Client: The target is protein-glutamate methylesterase from Burkholderiaceae: MTVRRDIAVVAASRGGFKALCRLVSSLDAAYEGSLLIVLHSGPTGPRLLSECLQRHTSLDVEYGHQGQSIEPGHIYLAPPGHHLVVSPSGDLALDDGPKVNHVRPAADPLFESAAACFHRRVVGVVLTGGGSDGTRGLQAIEAAGGIGIVQHPAQAEAPQMPMNALNFDSPNQVLSLTEIGQLLGPLARQ

The starting binder is: GPTDEEFKELVDFFEKQKDPDVKRLYYALFALYKMAKKRGAFGEPKVVELFKEGQEMAKIVKKGPLTPKERKTLLKLIEKIIKYMQ

The predicted pose of the binder on its target:
């Protein structure tokens, strides 16, 4: 009856690190889903994005790697310079193909590959950012029976990515960061 | 309630505004319009109420720069829209 939606894919760009910190800090330690994240911008250098994000959650945060299994209660980040995607077998894969929407990693390859593999299990989330990355991906997710969510653009530091998603797709929900965090847990439970 | 065209005209008016707070109302009204259109909800009482408040704000913005009191009213309307959509 209730469809378990335990594969969450998230796109963020300008303003995205702060938004992601808030999102992951709202997830319960018992979160049963898997969170796959593309951030176009974020901390680099001696402190990696994974280390910075880890400080805001008790869930394991790591960069995805080729062939890695997607585990419940884990957060996976697209590594710099690579597209993070879901292979047909349901594992993570790295794709060194050309930039998509002028970026690599890009969210659209992740969203589309997750939708193709996991169908109704997928929740796609587009947060603050510039450009249009994630718009095509949300369309694919909803077409495959998943749920599309955009951060309310009136609350986004950079509203263009949420606005583009709304303009070219009719996501299931438009929510604040707090509401997105509150929704992901229940969606992932059986 | 408002027609699709009437709501779109209100959204288009706010799209053209330069004041950053007024622009935030544009983003809020755009999101409300798209969701109300998808749900067929233009006649829903809360949507009608928010649309009317948007029209009143448009009259205020047309007169010139916002006073501090008018800015508070604008920000409250933005929050009402966000809360309704959650």
């Amino acid at each position: 009856m209730t469809v378990r939606r335990d594969i969450a894919v998230v796109a963020a760009s300008r303003g995205g690190f702060k938004a992601l910190c808030r999102l992951v800090s709202s997830l319960d330690a018992a979160y049963e889903g898997s969170l796959l994240i593309v951030l176009h911008s974020g901390p680099t250098g001696p402190r990696l994005l994974s280390e910075c994000l880890q400080r805001h959650t008790s869930l394991d945060v790591e960069y995805g790697h080729q062939g890695q299994s997607i585990e419940p209660g884990h957060i996976y980040l697209a590594p710099p310079g690579h597209h993070l995607v879901v292979s047909p077998s349901g594992d993570l894969a790295l794709d060194d193909g050309p930039k998509v929407n002028h970026v690599r990693p890009a969210a659209d390859p992740l969203f589309e590959s997750a939708a193709a593999c996991f169908h109704r299990r997928v929740v796609g989330v587009v947060l603050t950012g510039g450009g249009s990355d994630g718009t095509r991906g949300l369309q694919a997710i909803e077409a495959a029976g998943g749920i599309g969510i955009v951060q309310h653009p009136a609350q986004a530091e950079a509203p263009q990515m949420p606005m583009n998603a709304l303009n070219f797709d009719s996501p299931n929900q438009v929510l604040s960061l707090t509401e997105i965090g509150q929704l992901l847990g229940p969606l992932a439970r059986q | 309630g408002p027609t699709d065209e009437e709501f779109k005209e209100l959204v288009d008016f706010f799209e053209k505004q330069k004041d950053p707070d007024v622009k935030r109302l544009y983003y809020a009204l755009f999101a409300l319009y798209k969701m109300a259109k998808k749900r067929g909800a233009f006649g829903e009482p809360k949507v009608v109420e928010l649309f009317k408040e948007g029209q009143e704000m448009a009259k205020i913005v047309k007169k010139g720069p916002l006073t501090p009191k008018e800015r508070k009213t604008l920000l409250k309307l933005i929050e009402k829209i966000i809360k309704y959509m959650q």

Consultant: All the structures and binding changes we discuss are computed, not measured.

Client: The first round is T67S, at a binder loop residue with no lasting target contact. I'd welcome your opinion on whether it pushes affinity up or down.

Consultant: Neither direction, the prediction suggests. Serine makes no lasting contact either, so the lost methyl group probably matters little. The starting design remains the current lead.

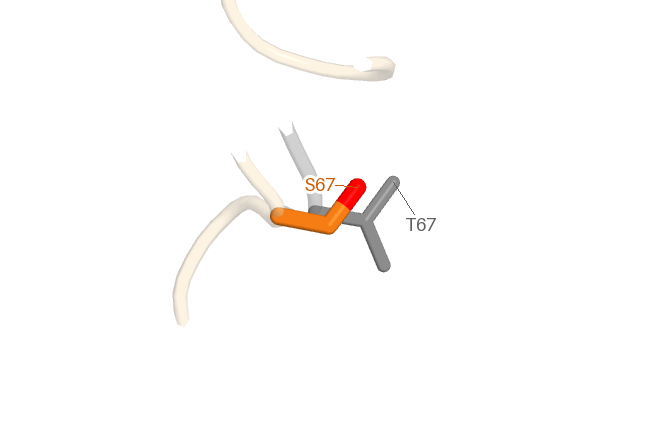
The binder's T67S, old side chain gray and new orange; target residues, blue in close-ups, are too distant to appear. Here and below, any dashes link polar atoms that lie close in one sampled model; the text follows the consensus of the predictions, so the two can differ.

Client: The binder's F30, on helix 2, rests against the target's M163, L166 and N167. Will the target be bound less tightly after F30D?

Consultant: Yes, far less tightly, by prediction. No reliable bound arrangement emerges. Aspartate probably costs both the ring's hydrophobic packing and the energy of burying a charge against a largely nonpolar patch.

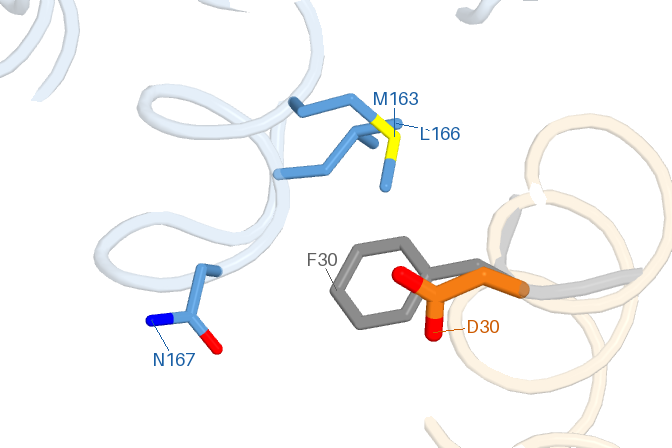
F30D superimposed on the earlier pose, with target residues M163, L166 and N167.

Client: A36, also on the binder's helix 2, has no regular target contact. Is complex formation favoured or disfavoured by A36G?

Consultant: Favoured in the model, and this becomes the current lead. Glycine has no regular contact either, but the binder's R39 gains a hydrogen bond to the backbone of the target's N172. Glycine may let the helix adjust enough for that arginine to reach.

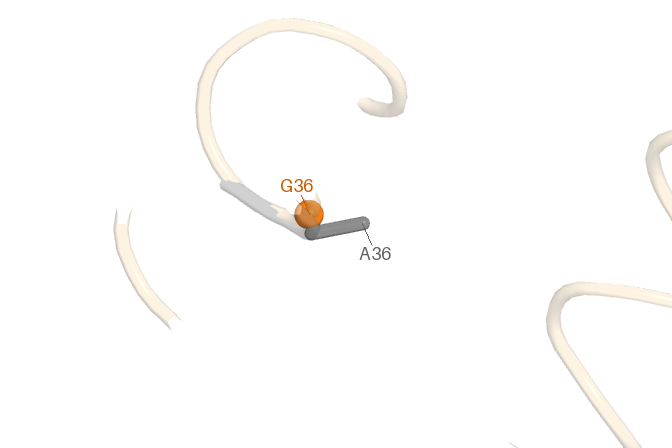
The binder's A36G, with no target residue near enough to draw.

Client: Back to the binder's F30 and its target partners M163, L166 and N167. True or false: F30L makes it a weaker binder.

Consultant: True, it is predicted to be weaker. Leucine keeps only M163, and the binder shifts. Its Y26, A31 and M35 lose the target's M163, P153 and V174, respectively. Meanwhile its K34 hydrogen-bonds to the target's M163 backbone, its M35 meets the target's F168, and its K38 forms a salt bridge with the target's D169. Those gains apparently don't compensate; leucine may be too small to cover the patch.

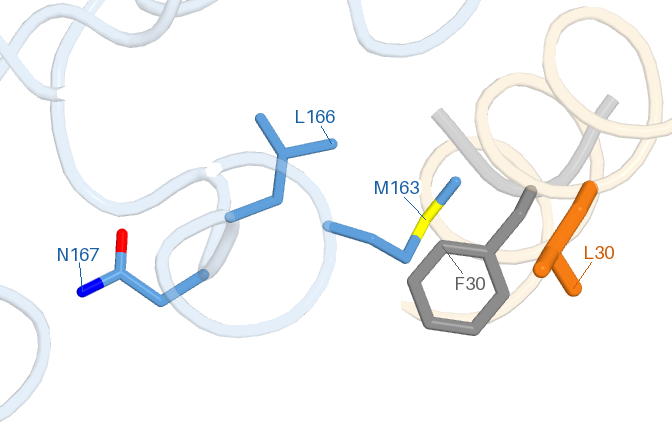
F30L beside target residues M163, L166 and N167.

Client: On helix 4, the binder's I82 sits against the target's H152 and A154. In your opinion, does I82Y push affinity up or down?

Consultant: Far down, the prediction says, with no dependable placement on the target. Tyrosine's long, rigid ring may not fit where the compact isoleucine does.

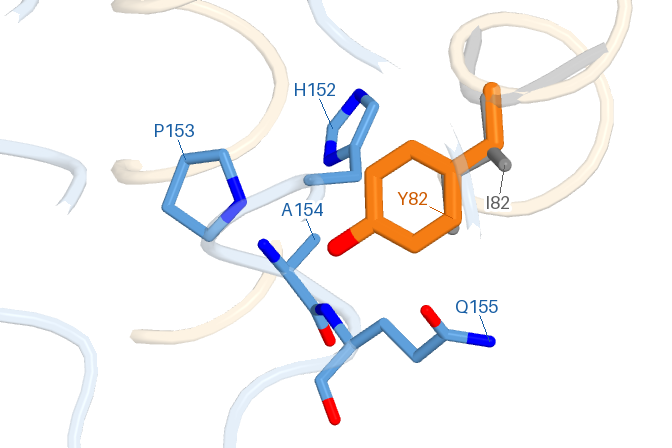
I82Y overlaid on the earlier pose, with target residues H152, P153, A154 and Q155.

Client: The binder's A28, on helix 2, just grazes the target's H152 and A154, where its I82 also rests. Will the target be bound less tightly after A28K with I82M?

Consultant: Yes, predicted binding is much weaker, and the complex has no convincing arrangement. Lysine could crowd that spot with a charge, or flexible methionine could fit less well than branched isoleucine. The swaps come together, so I can't separate their effects.

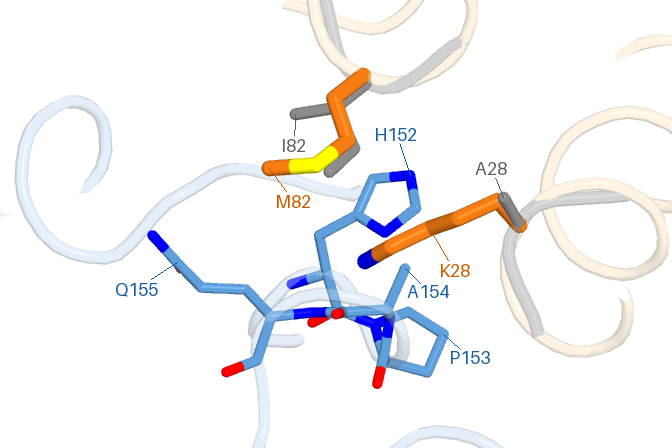
A28K and I82M laid onto the earlier pose, with target residues H152, P153, A154 and Q155.

Client: I82R alone replaces that same binder isoleucine beside the target's H152 and A154. Is complex formation favoured or disfavoured?

Consultant: Strongly disfavoured in the prediction, again without a trustworthy bound structure. Taken with tyrosine, arginine suggests that this site has little tolerance for larger, more polar side chains. The current lead still carries only A36G.

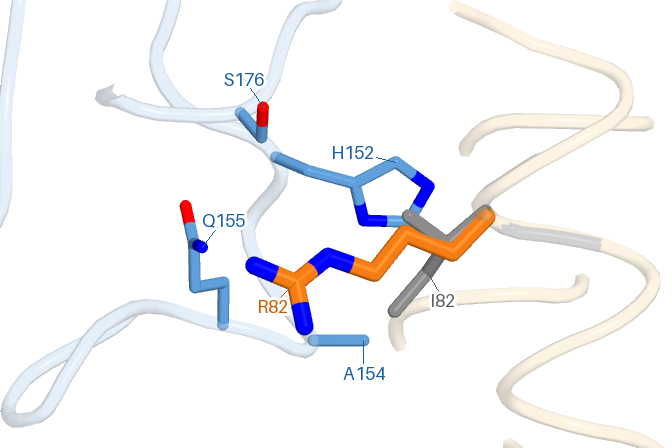
I82R superimposed on the earlier pose, with target residues H152, A154, Q155 and S176.

Client: M85, in the binder's terminal loop, lies against the target's H152 and V174. True or false: M85H weakens binding.

Consultant: False, it is predicted to become a far stronger binder, and M85H joins the current lead. Histidine rests against the target's E179 and hydrogen-bonds to it. Its ring can donate a hydrogen bond to a carboxylate, which methionine's side chain cannot, and that plausibly explains the gain.

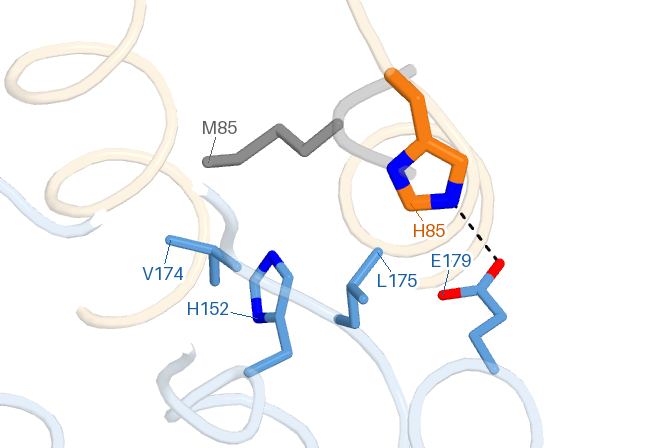
M85H with target residues H152, V174, L175 and E179.

Client: This round pairs V22A on the binder's helix 2 with E44R in a loop. Neither original residue touches the target consistently. Would you say affinity goes up or down?

Consultant: Neither, it seems; predicted binding is about the same. The new residues also lack consistent contact, which may be why even a charge reversal passes unnoticed. Neither swap is kept.

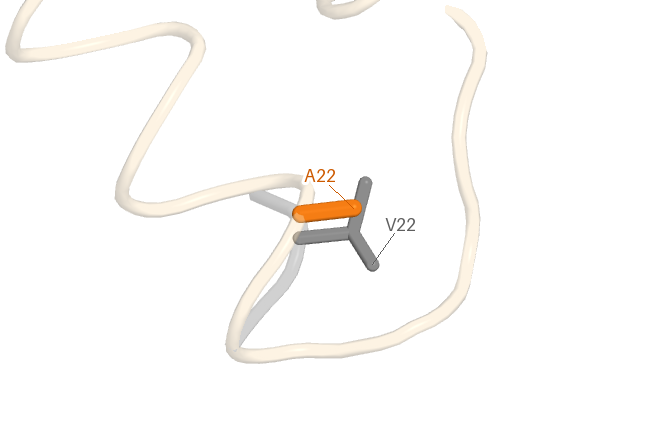
The binder's V22A, with no target residue within drawing range.

Client: Next come E5K on the binder's helix 1 and Q86P at its tip. Q86 hydrogen-bonds to the target's S176 and touches its E179 in the starting design, but in the current lead neither E5 nor Q86 holds a stable contact. Will the target be bound less tightly?

Consultant: No, more tightly, by prediction, and both swaps enter the current lead. Neither new residue holds a stable contact. However, the binder's K38 gains a hydrogen bond to the target's D169 backbone, while its H85 gains one to the target's V174 backbone and settles against neighbouring L175. Proline may stiffen the tail, or lysine may suit the site's acidic character from a distance; neither swap can take the credit alone.

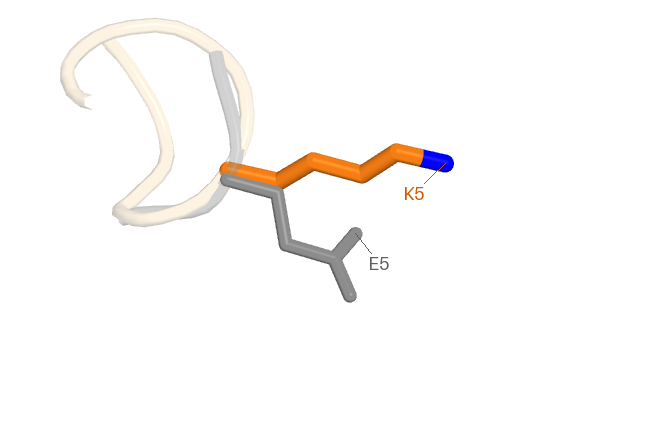
The binder's E5K, with no target residue close enough to show.

Client: On helix 2, the binder's F30 covers the target's M163, L166 and N167. Its K34 now also touches L166 and N167, and forms a salt bridge with the target's D169. Is complex formation favoured or disfavoured by F30W with K34M?

Consultant: Heavily disfavoured in the model. Tryptophan keeps phenylalanine's partners, but methionine retains only L166, and the binder's A31 loses the target's P153. The missing salt bridge, the bulkier ring or both could be responsible.

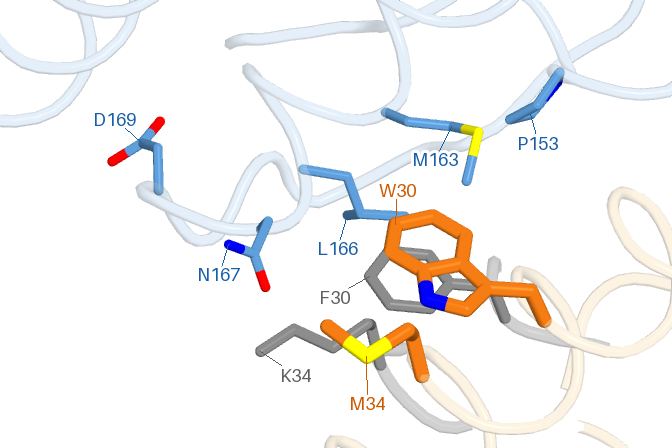
F30W and K34M with target residues P153, M163, L166, N167 and D169.

Client: The binder's R24, on helix 2, hydrogen-bonds to the backbone of the target's A154. True or false: R24A makes a weaker binder.

Consultant: True, modelled binding weakens. Alanine only brushes A154, and its side chain cannot hydrogen-bond. Farther along, the binder's K34 loses the target's N167 and D169, and its K38 loses the D169 backbone. Arginine may therefore help hold the whole helix in place.

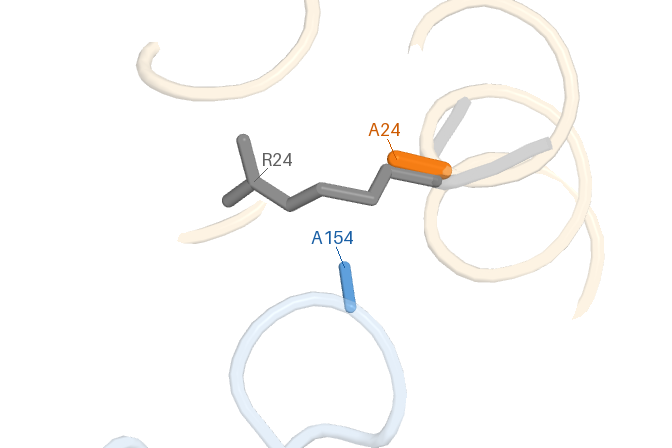
R24A beside target residue A154.

Client: K34Y replaces the binder lysine that touches the target's L166 and N167 and pairs with its D169. What's your view: affinity up or down?

Consultant: Down, as computed. Tyrosine still lies against L166 and N167, but the salt bridge is gone. The binder's K38 also loses its bond to the D169 backbone, and its H85 no longer packs against the target's E179. Packing alone seems a poor substitute for the positive charge.

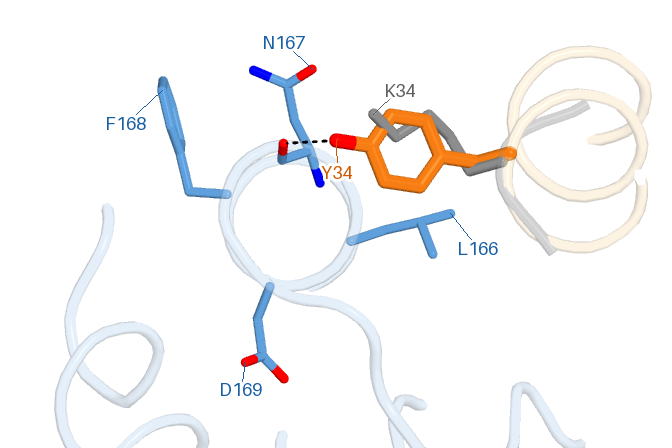
K34Y with target residues L166, N167, F168 and D169.

Client: Return to the binder's R24 and its hydrogen bond to the target's A154 backbone. Will the target be bound less tightly after R24H?

Consultant: Yes, less tightly, the model predicts. Histidine leans on A154 without making that bond, probably because it lacks arginine's reach. Alanine loses the same bond, which suggests that simple contact isn't enough here.

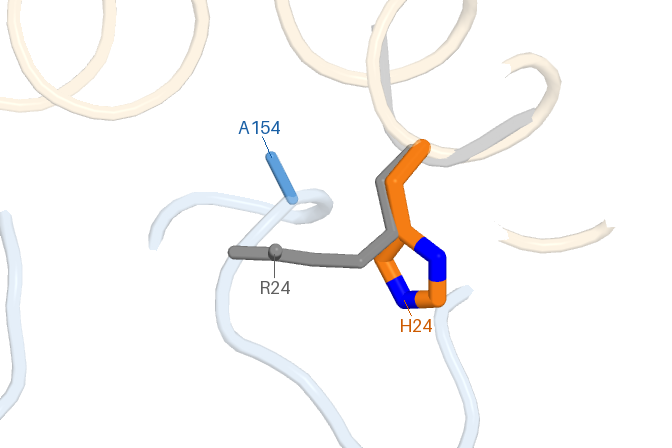
R24H beside target residue A154.

Client: On helix 2, the binder's K38 forms a salt bridge with the target's E142 and hydrogen-bonds to the target backbone at D169 and P171. The binder's K34 meets the target's L166, N167 and D169. Is complex formation favoured or disfavoured by K34M with K38E?

Consultant: Strongly disfavoured, by prediction. Methionine only skims L166 and N167, glutamate touches the target's S170 instead of lysine's partners, and the binder's M35 loses the target's L166. Removing positive charges and adding a negative one near E142 and D169 probably turns attraction into repulsion, though each swap's share is unknown.

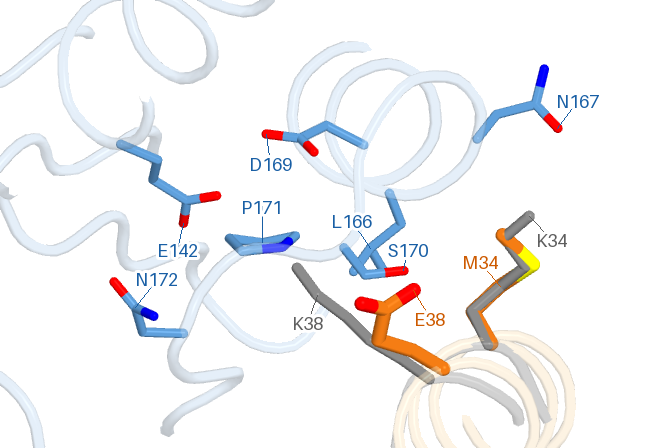
K38E and K34M with target residues E142, L166, N167, D169, S170, P171 and N172.

Client: Which design comes out best overall?

Consultant: The one carrying E5K, A36G, M85H and Q86P. It is predicted to bind far better than the start, and its interface is modelled with confidence: GPTDKEFKELVDFFEKQKDPDVKRLYYALFALYKMGKKRGAFGEPKVVELFKEGQEMAKIVKKGPLTPKERKTLLKLIEKIIKYHP

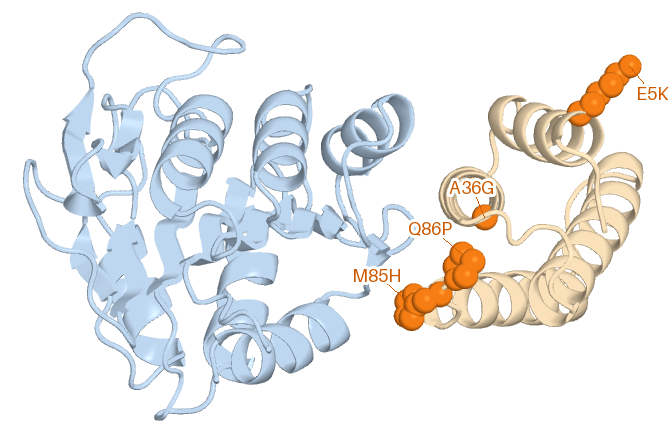
The whole final complex, target pale blue and binder pale orange, with side chains that differ from the start as orange spheres.

Client: So what does this target want from a binder?

Consultant: The predictions favour a hydrophobic face on helix 2, flanked by long, positively charged side chains. The binder's Y26, Y27 and F30 gather around the target's M163, while its A31 meets the target's P153 and its M35 meets the target's L166 and V174. Of those binder positions only 30 is varied, and phenylalanine beats both leucine and aspartate.

Around that face, the models favour the binder's R24 for reaching the target's A154 backbone, and its K34 and K38 for pairing with the target's acidic D169 and E142. Its G36 may help its R39 reach the target's N172 backbone. Near the binder's end, they favour compact I82 against the target's H152 and A154, and a hydrogen-bonding histidine at 85 facing the target's E179. The binder's K5 and P86 are supported only as a pair.

The predictions argue against shrinking the binder's F30 or making it acidic, shortening its R24, removing positive charge from the K34 and K38 region, and putting large polar side chains at position 82.